Designing a minibinder against a NIPSNAP domain-containing protein

The binder covers a mixed surface on its target, a NIPSNAP domain-containing protein: strands bearing phenylalanines, neighbouring helices, and loops that carry tryptophans among polar and charged residues.

Target sequence: MRFIQEFGYTVKVGQEEAHQKWVIENDQALRDAAPPGSKYLGTFTVVYSSEKNAGGYKFLMEMDSYGAMDAGAAAMKDPNNPWQKLLLESSKFIDTSWSVPWSNGLLKDAVDASIWDPKT

The starting binder, a helical protein of 93 residues: SAEEMVAVMREIAAENLDEVIALVRRLGKENGEDEEEVDEVEQLLRDLRDGKLDDEKAQEVASKLLDMLFYLMMFGGDETASNILDSKRDVLS

The two are predicted to dock like this:
């Protein structure tokens, strides 16, 4: 079952160039370090959106199951994990003010069965 | 649905208020927010818990809390945020 995880965020004022440089320099490392069951698709700028809370950037992951988040959480608990290091570094650019736009979305491939289906 | 998300986030606020407030205060300190701004957010979380927000405001506050907890889990490695979100996985399934 295929999922896309979207995280939309705003970069801190004055950090936009440094953030873009960091993303360029670490794009391959993010692809290499993605936790088991997950794939880093990239960090995207929002060129246009009708969403009120779209933010300026989207961090995208592909996951092969809903449970793939457990591997991500485990990686973030391991101080020797390169994924933890990369995400902690990236977080320094993110504006975490309550007032700025944030977004979070989990998309399921529509060809797959619903995760809400009752057990048979 | 938006109503289901608000209900789950109200439960989170009711069950974990002290921890959620501590996380909000930590993020506010990191962003240089003053005490008044942080106190206002704290009051919004209490009002969400207590059902004192109209539907539109409740959805706004609940969505922000969800985004903040997800950020802390995903990018911050915060064990408290991770455990809070995990506790509601069964409710959604």
């Amino acid at each position: 079952m295929r999922f896309i995880q979207e995280f939309g965020y705003t970069v801190k004022v004055g950090q936009e160039e440094a953030h873009q440089k960091w993303v360029i320099e670490n794009d391959q490392a993010l692809r290499d370090a993605a936790p088991p069951g997950s794939k880093y698709l990239g960090t995207f700028t929002v060129v246009y959106s009708s969403e009120k809370n779209a933010g300026g950037y989207k961090f995208l992951m592909e996951m092969d199951s809903y449970g793939a988040m457990d591997a991500g959480a485990a990686a973030m608990k391991d101080p020797n994990n390169p994924w933890q290091k990369l995400l902690l570094e990236s977080s320094k650019f993110i504006d975490t003010s309550w007032s700025v736009p944030w977004s979070n979305g989990l998309l399921k491939d529509a060809v797959d069965a619903s995760i809400w289906d009752p057990k048979t | 649905s938006a109503e289901e998300m608000v209900a789950v986030m109200r439960e989170i606020a009711a069950e974990n208020l002290d921890e959620v407030i501590a996380l909000v205060r930590r993020l506010g300190k990191e962003n240089g927010e003053d005490e008044e701004e942080v106190d206002e957010v704290e009051q919004l979380l209490r009002d969400l818990r207590d059902g004192k927000l109209d539907d539109e405001k409740a959805q706004e506050v609940a969505s922000k809390l969800l985004d903040m907890l997800f950020y802390l889990m995903m990018f911050g490695g915060d064990e408290t945020a991770s455990n809070i979100l995990d506790s509601k996985r069964d409710v959604l399934s």

Every structure and outcome here is a computed prediction, not a laboratory measurement. Each trial edits the incumbent, the best design so far, and its edits carry forward only if they improve on it. Residues belong to the binder unless marked as the target's.

Would E30->Q, E33->D, D67->N and G76->Q likely compromise the binder's hold? E30 has no steady partner, E33 grazes target S97 and W98, D67 rests on target W102 and S103, and G76 grazes target M76 and L88. The predicted hold stays about the same. N67 keeps both partners, suggesting that this contact needs no negative charge, while D33 and Q76 touch the target only lightly.

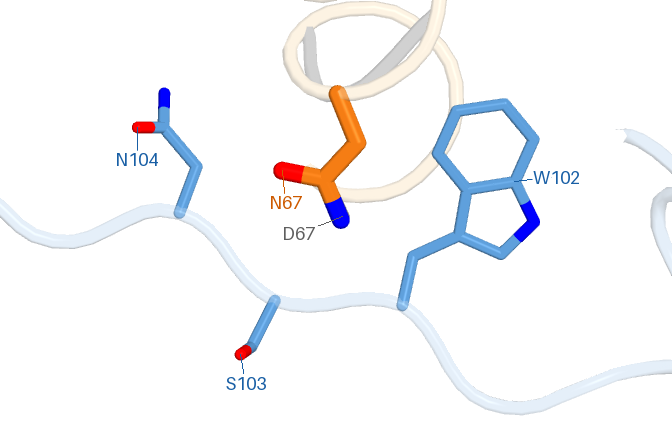
D67->N beside target W102, S103 and N104, with the old side chain gray, the new one orange and target residues blue. Each close-up shows one of several predicted models, with close polar atoms joined by dashes; only those that persist from model to model count as bonds in the text.

Do K64->P, D67->K and R89->E leave binding unchanged? In helix 3, K64 hydrogen-bonds to the backbone of target W98 and V100, and D67 meets target W102 and S103. In helix 4, R89 lies against target Y66 and forms a salt bridge with target D70. Predicted binding falls sharply, and the binder cannot be placed with confidence. Proline may distort the helix and glutamate may repel target D70, but no edit is isolated.

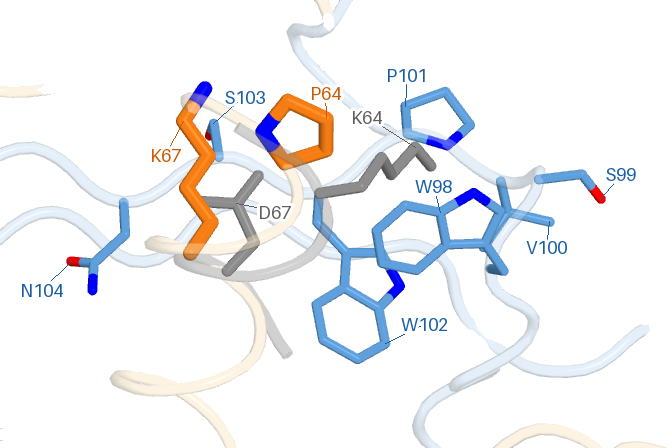
D67->K and K64->P along the target stretch from W98 to N104.

Is E60->D, at a helix 3 position with no steady target contact, an upgrade? It is predicted to be more of a sidegrade. D60 forms a salt bridge with target K52, but exposed ion pairs often gain little over contact with water.

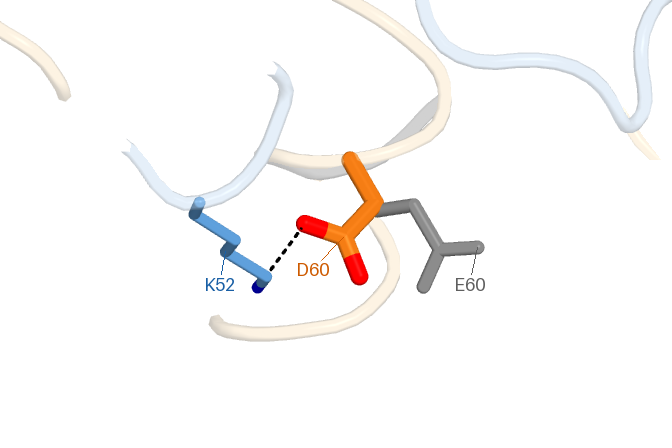
E60->D beside target K52.

Would Y71->F and G76->Q, both in helix 3, likely loosen the hold? Y71 sits among target F7, S91, I94, T96 and W102, while G76 brushes target M76 and L88. The hold is instead predicted to tighten, making this the incumbent. F71 keeps the same neighbours, Q76 also brushes target S91, and N31 trades a hydrogen bond to target T96 for one to target D95. This largely nonpolar pocket may prefer a ring without a hydroxyl, although Q76 could contribute too.

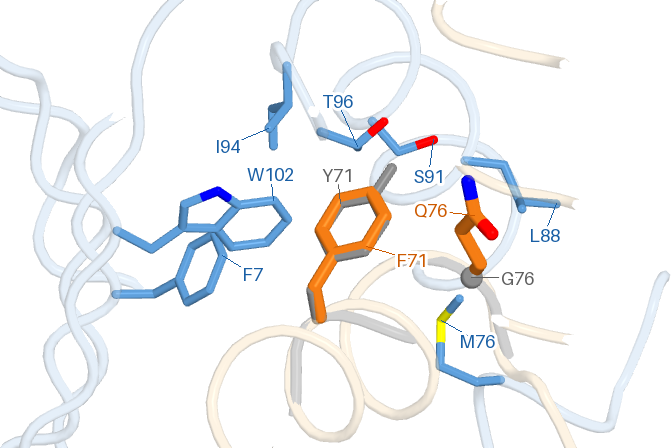
Y71->F and G76->Q among target F7, M76, L88, S91, I94, T96 and W102.

Does A13->L, at a helix 1 position without a steady target partner, leave binding unchanged? No, predicted binding goes up, and the edit is kept. L13 gains no target partner, so the contacts do not explain the improvement.

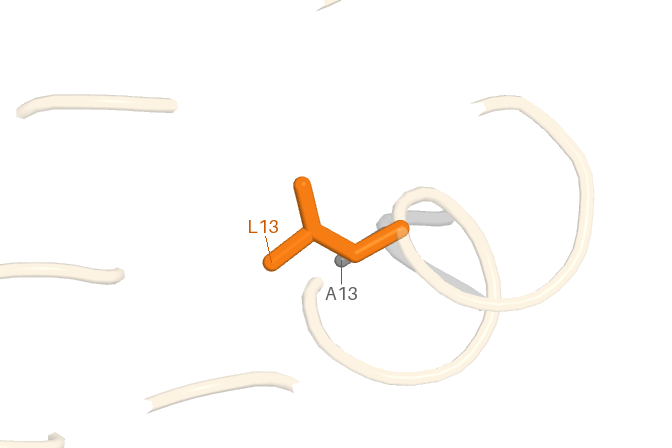
A13->L, with no target residue close enough to draw.

Are E33->D, E60->D, E79->D and V91->A an upgrade? Loop residue E33 skims target T96 and S97, E79 in helix 4 skims target K77, and E60 and V91 lack steady contacts. Together they are a predicted upgrade, and all carry forward. D33 settles against target S97, D60 pairs with target K52, and D79 still only skims target K77. Shorter acidic side chains may fit better here, but the credit cannot be divided.

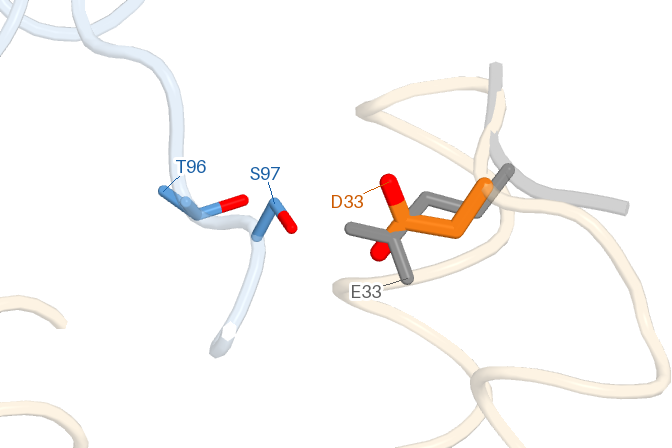
E33->D beside target T96 and S97.

Would L45->W, D60->Y, M68->W and F71->V likely weaken the hold? L45 in helix 2 leans on target W98, D60 pairs with target K52, M68 grazes target W98 and W102, and F71 fills its pocket. Yes, the predicted hold weakens greatly. Both new tryptophans contact target W98, but V71 retains only target W102, Y60 cannot keep the salt bridge, and N31 loses target D95 and T96. Valine probably underfills the pocket, and the added bulk may displace neighbours.

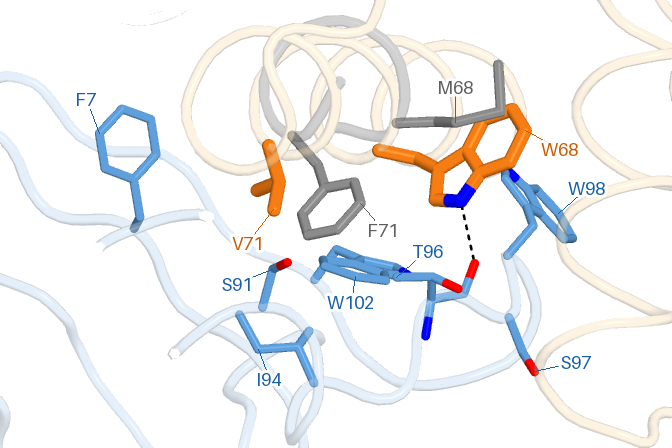
F71->V and M68->W near target F7, I94, T96, W98 and W102.

Do R26->K and F70->Y leave binding unchanged? R26 in helix 1 has no steady partner, and F70 in helix 3 rests on target N104. Yes, computed binding is about level, so the incumbent stays. Y70 keeps that contact, and its hydroxyl apparently adds little.

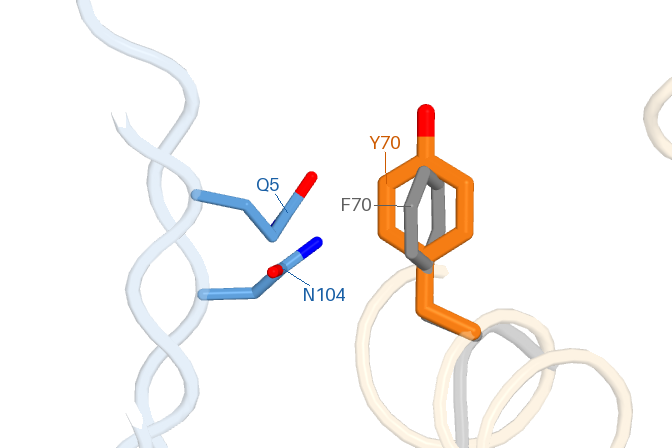
F70->Y beside target Q5 and N104.

Is L17->F, at a helix 1 site with no lasting target contact, an upgrade? No, the prediction is a sidegrade. The ring also finds no target partner, which may be why little changes.

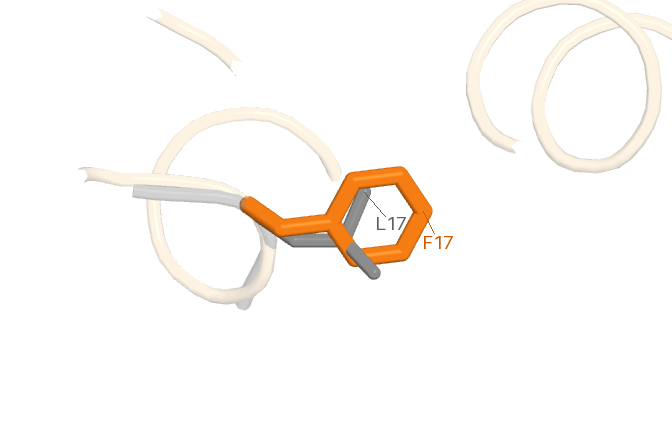
L17->F, with no target residue near enough to show.

Would I21->L, F70->Y and D90->V likely compromise the hold? Of the old residues, only F70 steadily touches the target, at N104. The modelled hold stays much the same, and the edits are dropped. Y70 again lies against target N104, while L21 and V90 find no partner, so the interface seems little altered.

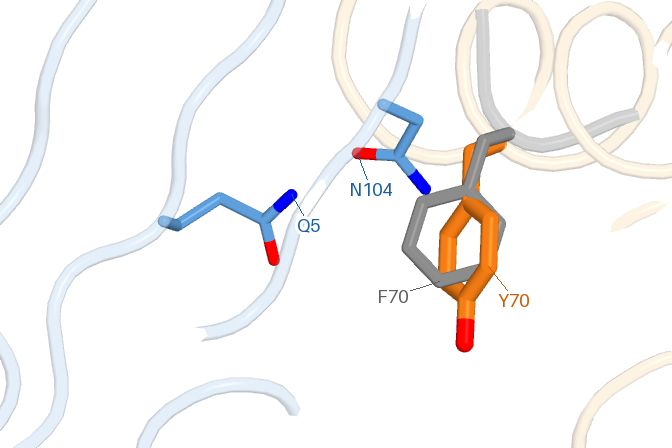
F70->Y with target Q5 and N104.

Do L27->N, L65->W, F70->Y and R89->H leave binding unchanged? L27 meets target T96, L65 grazes target W98, F70 meets target N104, and R89 engages target Y66 and D70. No, predicted binding drops steeply. N27 hydrogen-bonds to target T96 and W65 presses on target W98, but H89 loses the salt bridge, N31 loses its bond to target D95, and L45 leaves target W98. Those losses probably matter more than Y70, which is tolerated in earlier trials.

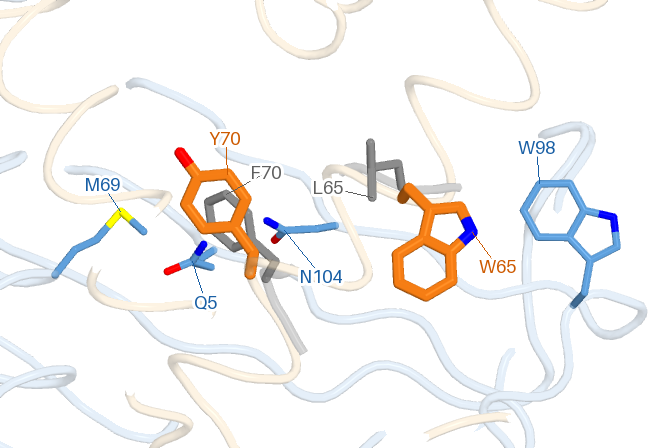
F70->Y and L65->W near target Q5, M69, W98 and N104.

Are N31->Q, L45->W, F71->S and F75->N an upgrade? N31 hydrogen-bonds to target D95 and T96, L45 touches target W98, F71 occupies its pocket, and F75 nestles among target F7, F59, L87 and I94. No, they are a large predicted downgrade, with no reliable placement of the binder. Swapping two rings for small polar groups plausibly strips out the hydrophobic centre of the interface, though the other edits may also hurt.

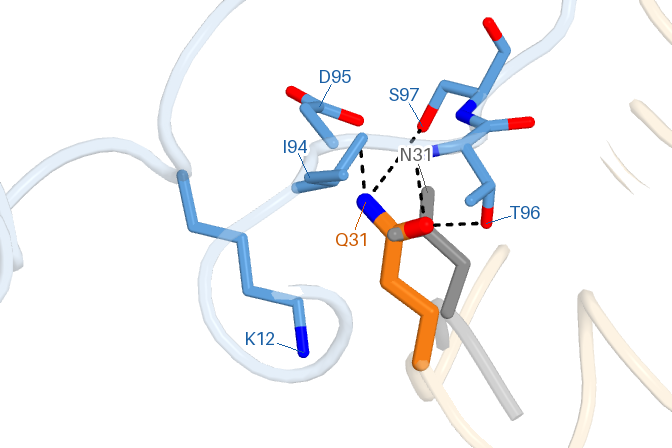
N31->Q near target K12, I94, D95, T96 and S97.

Would L17->F and L44->K, replacing leucines in helices 1 and 2 that lack steady target contacts, likely loosen the hold? Unlikely; it is predicted to stay about the same. Neither new side chain engages the target, which fits that outcome.

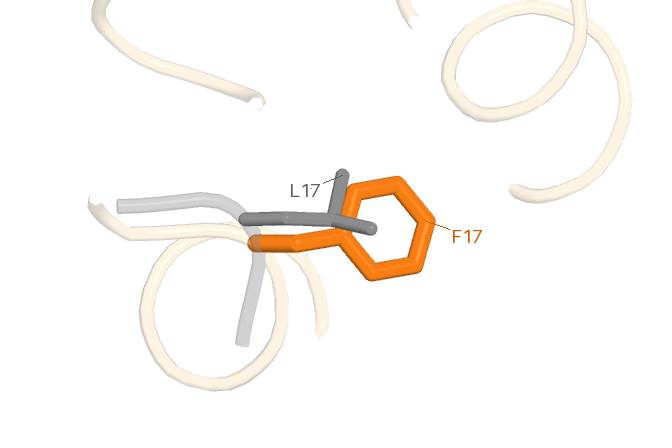
L17->F, without any target residue in drawing range.

Do E4->A, M73->K and N83->D leave binding unchanged? M73 in helix 3 brushes target M76, and the other two have no steady partners. No, computed binding rises, and all three join the incumbent. K73 lightly touches target A73 and M76, while neighbouring M74 now lies against target G72 and A73. That closer fit may explain the gain, but which edit produces it is unclear.

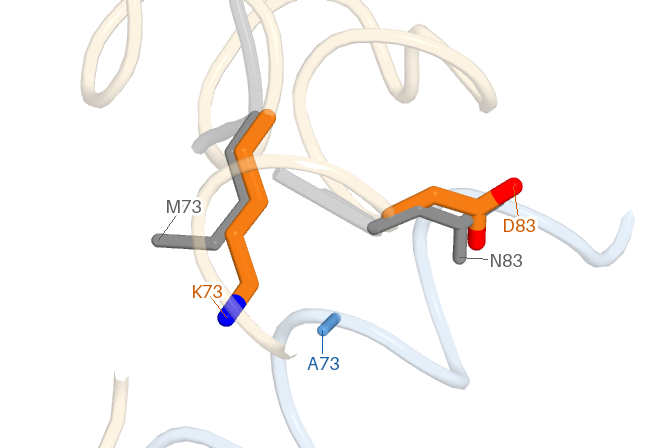
M73->K and N83->D with target A73.

Is D90->V alone, at a helix 4 position with no steady contact, an upgrade? Yes, it is a predicted upgrade and is kept. V90 rests against target K119, R89 adds contact with that lysine and a hydrogen bond to the backbone of target P118, and D79 forms a salt bridge with target K77. Valine may suit the lysine's hydrocarbon stem. Its earlier appearance with I21->L and F70->Y brings no such contact or gain, so the benefit seems to depend on context.

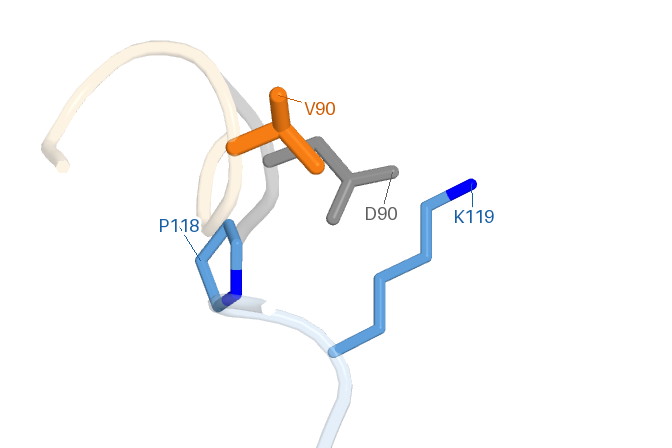
D90->V beside target P118 and K119.

Would F71->T and M74->I likely compromise the hold? F71 contacts target F7, S91, I94, T96 and W102, and M74 covers target G72 and A73. Yes, the predicted hold suffers badly. T71 keeps only target F7 and W102, and I74 merely grazes target M76 and L87. These short, branched side chains probably leave gaps that new hydrogen bonds elsewhere cannot offset.

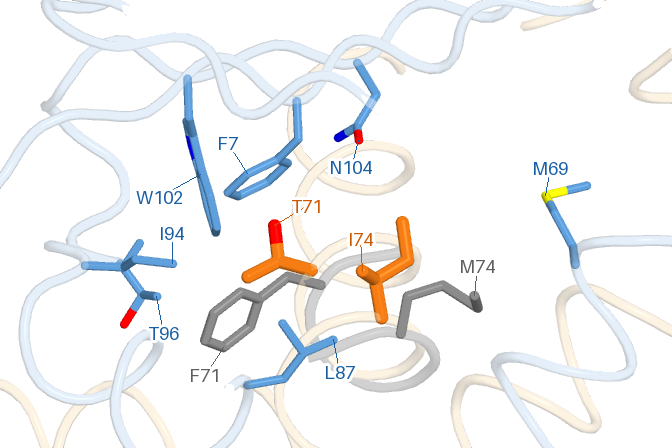
F71->T and M74->I among target F7, M69, L87, I94, T96 and W102.

Does D60->M, which replaces a salt-bridge partner of target K52, leave binding unchanged? Yes, predicted binding is about the same, and the incumbent stands. M60 has no steady contact, again suggesting that this ion pair contributes little.

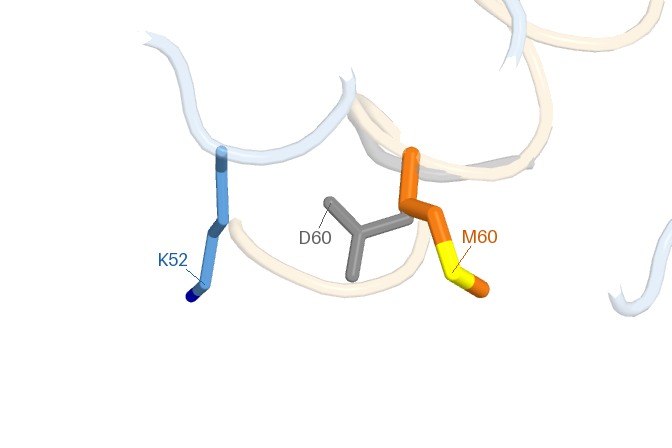
D60->M beside target K52.

The best design overall carries E4->A, A13->L, E33->D, E60->D, Y71->F, M73->K, G76->Q, E79->D, N83->D, D90->V and V91->A. It is predicted to bind far better than the start, with a confidently modelled interface.

Final sequence: SAEAMVAVMREILAENLDEVIALVRRLGKENGDDEEEVDEVEQLLRDLRDGKLDDEKAQDVASKLLDMLFFLKMFQGDDTASDILDSKRVALS

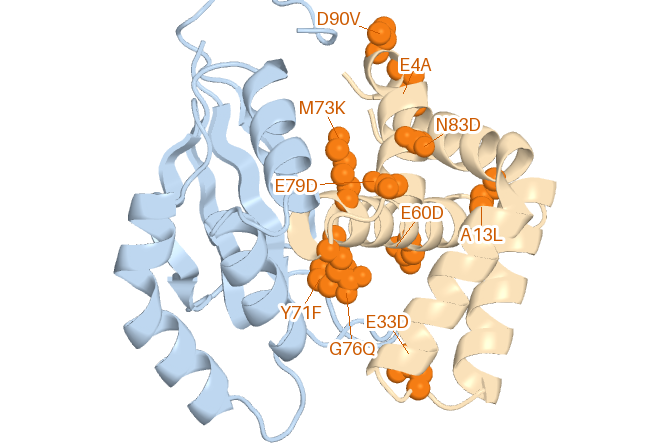
The final complex, with the target pale blue, the binder pale orange and side chains that differ from the start as orange spheres.

What does this target want from a binder? The predictions favor a hydrophobic centre on helix 3, with F71 and F75 against target F7, I94 and their neighbours, and M74 reaching target G72 and A73. Position 70 accepts phenylalanine or tyrosine. Around that centre, they favor N31 and K64 hydrogen-bonding to the target loop from D95 to V100, with aliphatic V41 and L45 against target W98. On helix 4, they favor the long, positive R89 paired with target D70 and, in the final setting, nonpolar V90 beside target K119. The salt bridge from position 60 appears optional.

The predictions disfavor every design with a small residue at 71, a replacement for R89, or tryptophan added near target W98, as well as the one with proline at 64. Each of those edits comes with others, so these cautions are inferences from combinations.